# Tuning a helical minibinder against a DUF104 protein

The target is a DUF104 domain-containing protein from Alphaproteobacteria, or possibly one domain of it: MAKRVKSLPQERGTVLFDIVFADGSRASNRRVPVEILGGLDGDQPARDLIEQQEAEIAQKAGRPPRVIQSLTRAARPEPRPVQE

The starting design is a 93-residue minibinder: HKSLAEIFLEQAERLEREVARLAARYPSDEYEFLFLLLELDELKEVARRMAAAGAAGSPAGRREYRDYKEYFEESFRELEAINQSHIDRIKRQ

Predicted structure:
Amino acid sequence: MAKRVKSLPQERGTVLFDIVFADGSRASNRRVPVEILGGLDGDQPARDLIEQQEAEIAQKAGRPPRVIQSLTRAARPEPRPVQE
Amino acid sequence: HKSLAEIFLEQAERLEREVARLAARYPSDEYEFLFLLLELDELKEVARRMAAAGAAGSPAGRREYRDYKEYFEESFRELEAINQSHIDRIKRQ
């Protein structure tokens, strides 16, 4: 374990999600504000936000948006040391 | 000299240029890098709102400044880590 963390939710923080798309492609570390989570709809607000972002990204790429098959909460990547 | 908000904006712009270059170089991973560009656009707006909150000079403005500053610092570090994670994955292929 990189460090010991006291696991308290932050109202301003983010939760990272990993996505599998219906075409088999994947995305990782998609950020969702914690303030839209924790209601009665579980992770549905995260799915809605990621779908919106995917549509915007797909338009910039000139491709149709990918369809989400599944999403799961992910661990945060470890920050790089200052020197690199 | 430069304000902290100006420094933050420059940091976001520097990472934005790096990520844009990566998106062009690794088209198979383009979507991952385009997501980072979307997030960096939001962080540039956060830096601008931070500067505006500081200029207000009110107690509410000072609170907003601190909140935007902390949000930027945490989010930017996370975006750097996500970008590096993509680079490391690509190099491993």

The site spans a target helix bearing Ile57 and Ala61 and a strand running from Ala27 to Arg31, with several arginines among and around them. Binder helix 2 lies against both elements, and helix 3 joins it around target Arg31.

All structures here are computed, and each verdict on binding is a prediction from the modeled interface, not a measurement. Every change is made in the binder, and each variant is compared with the baseline, the best design so far. Changes are carried forward only where stated.

## 1. What do Ser75Pro and Leu79Met do?

The variant scores far below the baseline. Binder Ser75 originally hydrogen-bonds to target Arg31, and binder Leu79 rests against the same arginine. After the changes, the binder cannot be placed reliably. Proline removes the hydroxyl and may distort helix 3, but its effect cannot be separated from methionine's.

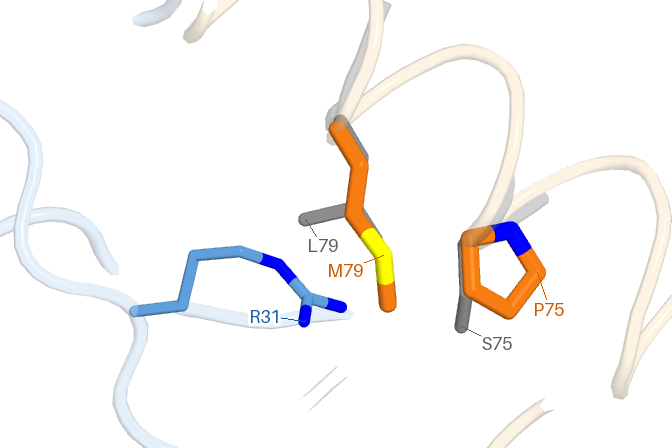
Ser75Pro and Leu79Met beside target Arg31, with old side chains gray, new ones orange and target residues blue. Here and below, any dashes link polar atoms that lie close in one sampled model; a bond that most other predictions lack is treated as absent in the text.

## 2. How do Glu30Leu and Arg77Asn fare?

Predicted binding is about the same. Binder position 30 trades a salt bridge with target Arg63 for nonpolar contact with target Ala61, while position 77 gives up a faint touch on target Pro79. The new packing may offset the lost charge pair.

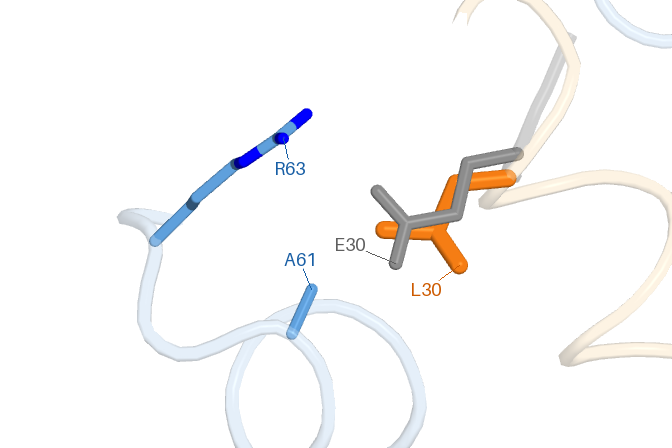
Glu30Leu with target Ala61 and Arg63.

## 3. What follows from Glu32Tyr and Asp88Ile?

The calculation disfavors the pair. Binder Glu32 lies against target Ala27, hydrogen-bonds to the Ser28 backbone and pairs with Arg30, whereas tyrosine only grazes the strand. Binder position 88 loses a marginal contact with target Arg80. The glutamate's polar bonds seem the greater loss, though neither change is tested alone.

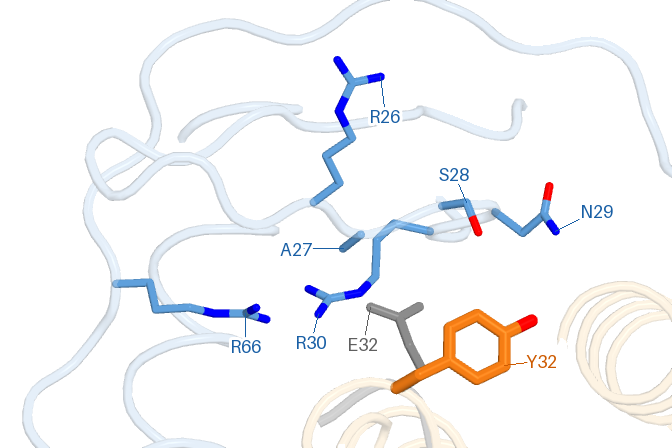
Glu32Tyr with target Ala27, Ser28, Asn29 and Arg30.

## 4. What happens with Tyr31His and Glu39Lys?

They are predicted to impair binding severely, and no dependable binding geometry emerges. In the baseline, binder Tyr31 nestles among target Glu54, Ile57, Ala61, Arg63 and Arg66, and binder Glu39 forms a salt bridge with target Arg31. Histidine offers less packing surface and lysine could repel Arg31, so either may contribute.

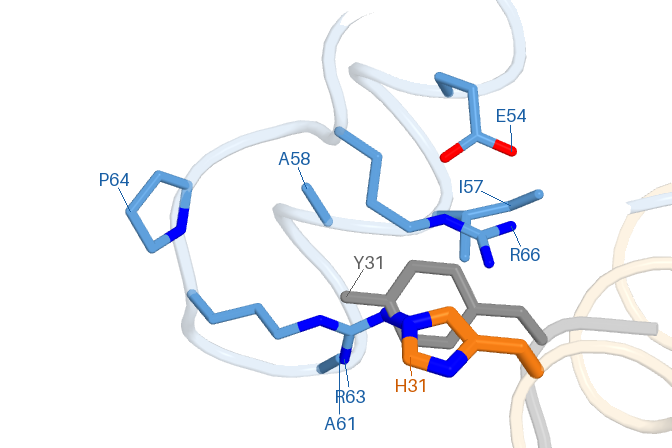
Tyr31His with target Glu54, Ile57, Ala61, Arg63 and Arg66.

## 5. How do Arg49Tyr and Ser85Phe compare?

This variant scores above the baseline and replaces it. Binder Arg49 has no consistent partner, but tyrosine reaches target Val5 and Lys6. Binder Ser85 only brushes target Asn29, while phenylalanine covers Ser28, Asn29 and Pro77. Binder Glu42 and Val46 also meet target Val5, and binder Tyr68 hydrogen-bonds to the target's Lys6 backbone. Together, the rings appear to widen the interface.

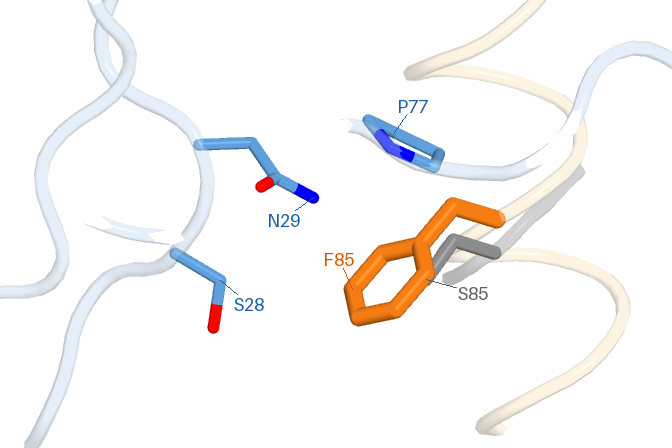
Ser85Phe with target Ser28, Asn29 and Pro77.

## 6. What comes of Tyr31Trp and Leu79Thr?

The pair is strongly disfavored by the calculation. Binder Tyr31 normally sits on the target helix and binder Leu79 on target Arg31, but the variant's placement is too uncertain to assign contacts. Tryptophan adds bulk, while threonine is shorter than leucine and less suited to a helix. Both could matter.

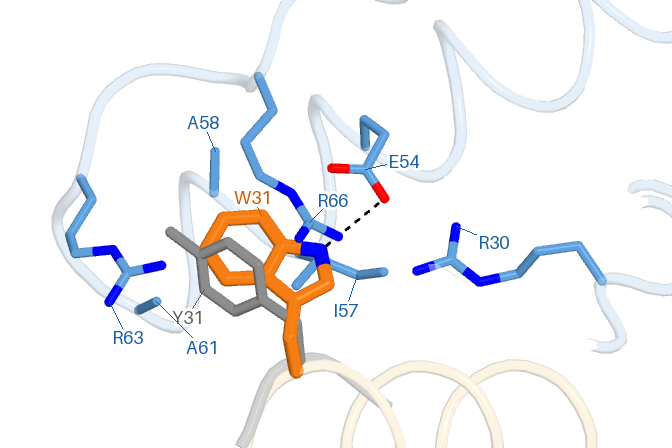
Tyr31Trp with target Ile57, Ala61, Arg63 and Arg66.

## 7. Where do Leu79Pro and Ile82Phe lead?

The variant scores far below the baseline, with no trustworthy model of the complex. Both original residues touch target Arg31, and binder Ile82 also meets target Asn29. Proline may disrupt the helix, and phenylalanine may crowd the strand.

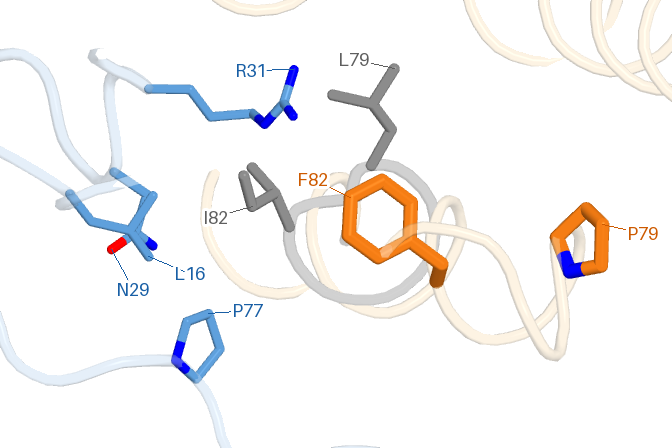
Leu79Pro and Ile82Phe, overlaid on the baseline's pose, with target Asn29 and Arg31.

## 8. What does Ile82Val do alone?

It is predicted to impair binding greatly. Valine, one carbon smaller, still touches target Asn29 but no longer reaches Arg31. Binder Phe35 also loses target Arg31, and binder Phe85 loses target Asn29. Isoleucine's extra reach seems to support the packing of a whole cluster.

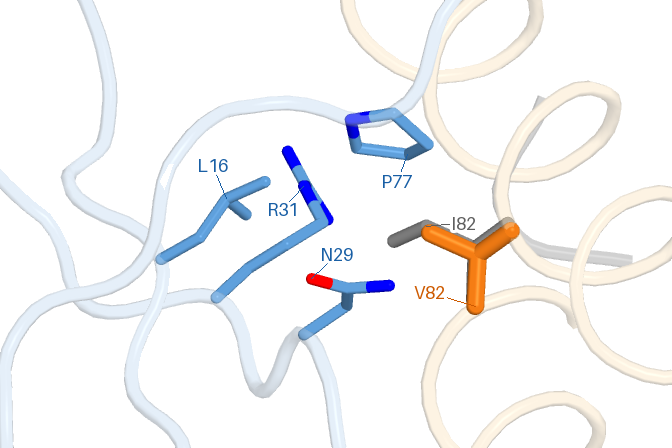
Ile82Val with target Leu16, Asn29, Arg31 and Pro77.

## 9. How do Glu30Asp and Tyr49Glu perform?

They score below the baseline. Binder Asp30 keeps the salt bridge to target Arg63. Binder Glu49, however, only skims target Val5, where tyrosine lies against Val5 and Lys6, and the bond from binder Tyr68 to the target's Lys6 backbone disappears. The contacts suggest that the missing ring is the main cost.

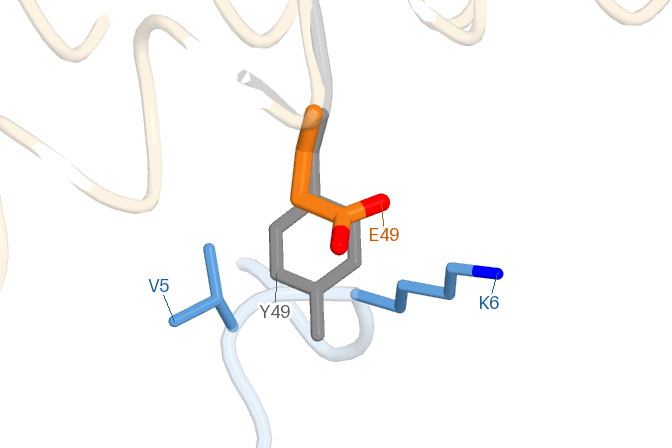
Tyr49Glu with target Val5 and Lys6.

## 10. What is the effect of Asp67Glu and Phe85Glu?

The calculation disfavors this variant. Binder position 67 hardly touches target Leu8 in either form. At position 85, broad contact with target Ser28, Asn29 and Pro77 gives way to a hydrogen bond with Asn29, and binder Phe35, Glu42 and Gln84 lose contacts too. That bond probably cannot replace the ring's coverage.

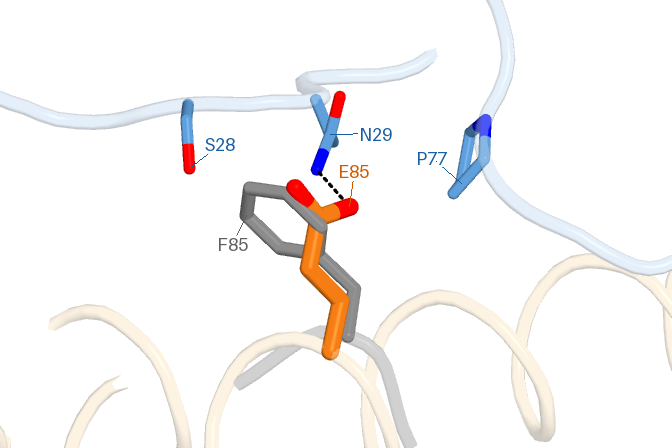
Phe85Glu with target Ser28, Asn29 and Pro77.

## 11. What happens with Tyr71Asn and Glu74Phe?

The pair is predicted to improve binding and joins the baseline. Binder position 71 lets go of target Leu8, and position 74 exchanges a salt bridge with target Arg12 for packing against Gly13. Binder Tyr31, Tyr49 and Tyr68 also shed contacts, so the gain is not obvious from contacts alone. Glycine leaves its backbone exposed, which may suit a flat ring.

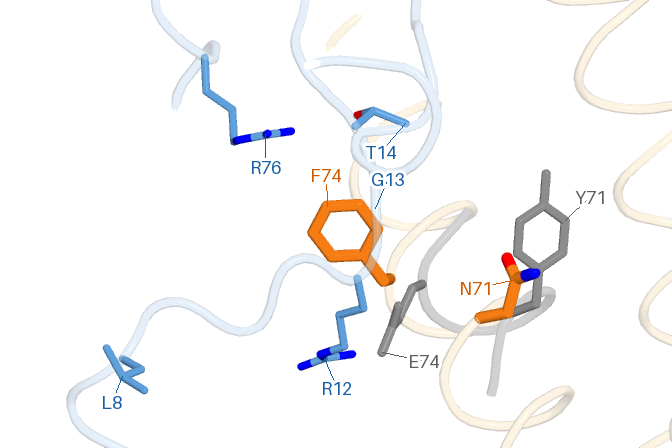
Tyr71Asn and Glu74Phe with target Leu8, Arg12 and Gly13.

## 12. What does Asp67Glu do alone?

The variant scores about level with the baseline. Neither side chain holds a lasting contact with the target. Although the baseline has since moved, this points to Phe85Glu as the costly change in variant 10.

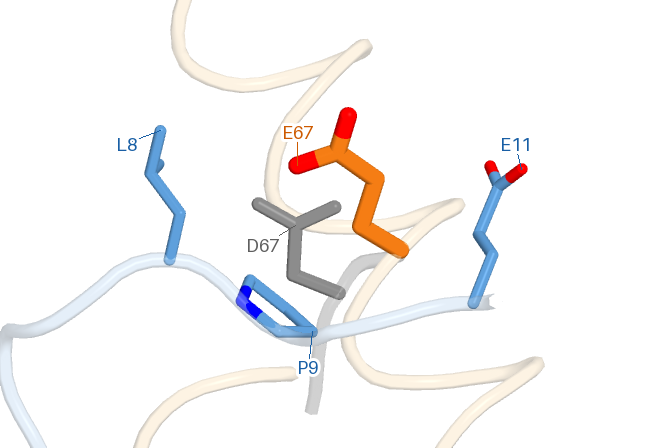
Asp67Glu with target Leu8, Pro9 and Glu11.

## 13. How does Glu78Leu fare?

It is heavily disfavored by the calculation. Binder Glu78 hydrogen-bonds to target Thr14 and forms salt bridges with Arg31 and Arg76. Leucine touches target Leu16 and Arg31 but can make none of those bonds. Binder Phe74 also leaves target Gly13, while binder Asn71 gains target Pro9. Nonpolar contact appears a poor substitute for negative charge between these arginines.

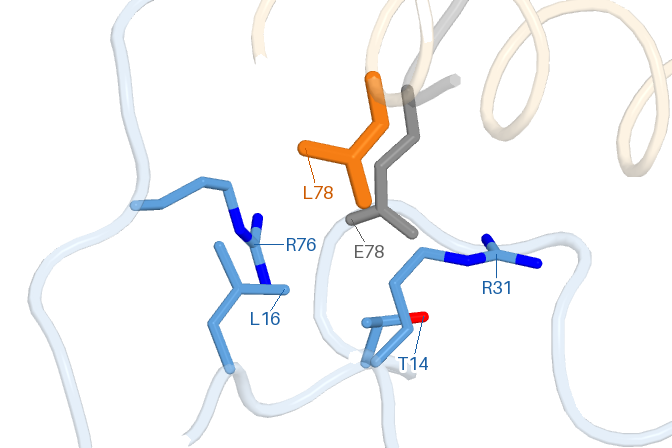
Glu78Leu with target Thr14, Leu16, Arg31 and Arg76.

## 14. What comes of Phe35Gln and Gln84Trp?

Predicted binding is essentially unchanged. Binder Phe35 contacts target Arg30, Arg31 and Ile57; of these, glutamine keeps only Arg30, but it hydrogen-bonds to target Gln53. Binder position 84 retains target Arg80 and adds Pro81. Gains and losses may cancel.

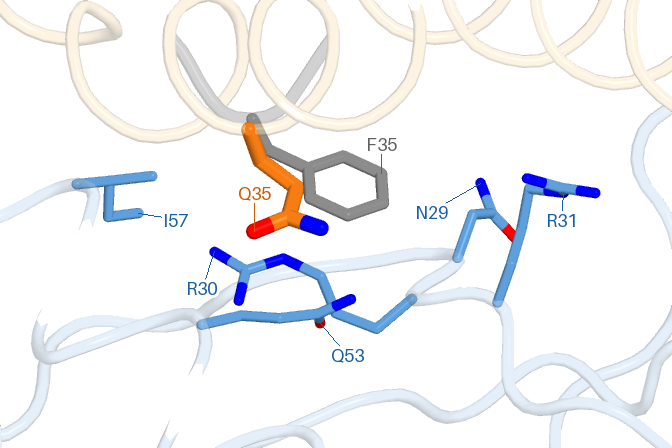
Phe35Gln with target Arg30, Arg31, Gln53 and Ile57.

## 15. What does Tyr31Trp do alone?

It scores below the baseline. The larger ring keeps target Ile57 and Arg66, adds Glu54, Ala58 and Arg63, and loses Ala61. Meanwhile, binder Glu32 loses its bond to the target's Ser28 backbone, so the bulk may displace a useful neighbor. The drop is milder than in variant 6, suggesting that Leu79Thr contributes there, though the baselines differ.

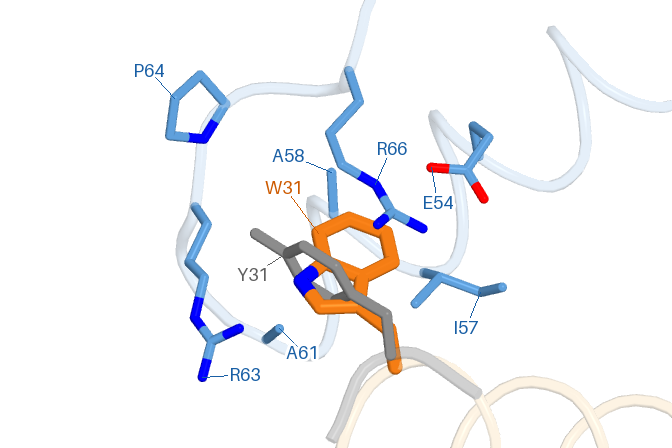
Tyr31Trp with target Glu54, Ile57, Ala58, Ala61, Arg63 and Arg66.

## 16. How does Phe74His compare?

The change is predicted to impair binding. Phenylalanine rests on target Gly13, whereas histidine only grazes Gly13 and Thr14. Binder Tyr31 regains target Arg63 without making up the difference. This patch seems to prefer the larger, less polar ring.

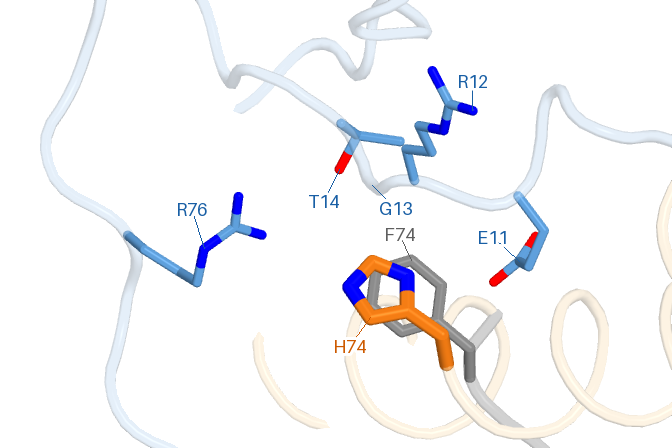
Phe74His with target Arg12, Gly13 and Thr14.

## 17. What follows from Glu70Ala?

The calculation has no clear preference. Glutamate makes only glancing contact with target Arg12, and alanine settles against it. This peripheral contact appears to matter little.

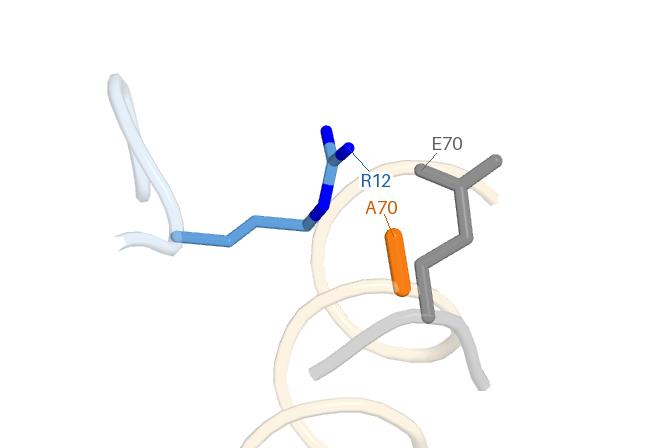
Glu70Ala with target Arg12.

## 18. What is the effect of Phe35Tyr?

It is favored by the calculation and enters the baseline. The ring stays against target Arg30 and Ile57, while a hydrogen bond to the Arg31 backbone replaces packing on that residue. Elsewhere, binder Glu42 gains a salt bridge with target Lys6, and binder Glu39 loses a hydrogen bond to target Gln53. Tyrosine may benefit from combining aromatic packing with a polar bond, where phenylalanine and glutamine each offer only one of these.

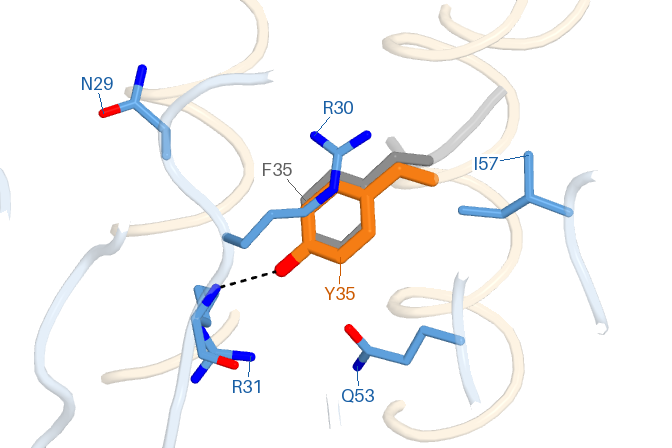
Phe35Tyr with target Arg30, Arg31, Gln53 and Ile57.

## 19. How do Tyr68Leu and Glu70Tyr perform?

They score roughly even with the baseline and are not kept. Binder Tyr68 lies against target Leu8 and Pro9, while leucine only brushes Pro9. Binder position 70 goes from no stable contact to faint ones with target Gln10 and Glu11. This edge seems tolerant of substitution.

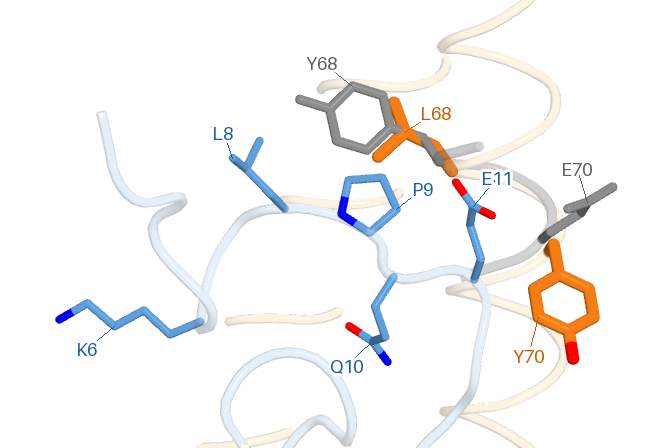
Tyr68Leu and Glu70Tyr with target Leu8, Pro9, Gln10 and Glu11.

## What does this target want from a binder?

The best design is variant 18, which carries Phe35Tyr, Arg49Tyr, Tyr71Asn, Glu74Phe and Ser85Phe. It scores far above the start, and its interface is modeled with confidence.

Its sequence is: HKSLAEIFLEQAERLEREVARLAARYPSDEYEFLYLLLELDELKEVARYMAAAGAAGSPAGRREYRDYKENFEFSFRELEAINQFHIDRIKRQ

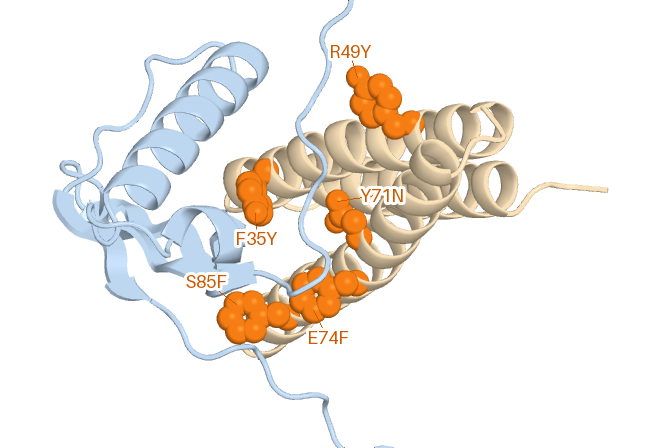
The final complex, with the target pale blue, the binder pale orange and side chains that differ from the start as orange spheres.

Above all, the predictions favor a binder that surrounds target Arg31. Single changes support an acidic Glu78, the full reach of Ile82, and a Tyr35 that both packs and bonds to the target backbone. Binder Glu39, Ser75 and Leu79 complete this cluster with a charge, a hydroxyl and a nonpolar side chain, though they are tested only in paired changes. Nearby, the calculation prefers binder Tyr31 on the target helix and, less certainly, binder Glu32 against target Ser28 and Arg30.

Farther out, the predictions favor aromatic rings: binder Phe74 over target Gly13 and, on paired evidence, binder Tyr49 by the target's N-terminal loop and binder Phe85 on target Pro77. Binder positions 30, 67, 68, 70, 77 and 84 appear more permissive. The calculations argue against proline in helix 3, removing the acids that face target Arg30 and Arg31, shortening binder Ile82, and enlarging binder Tyr31 to tryptophan.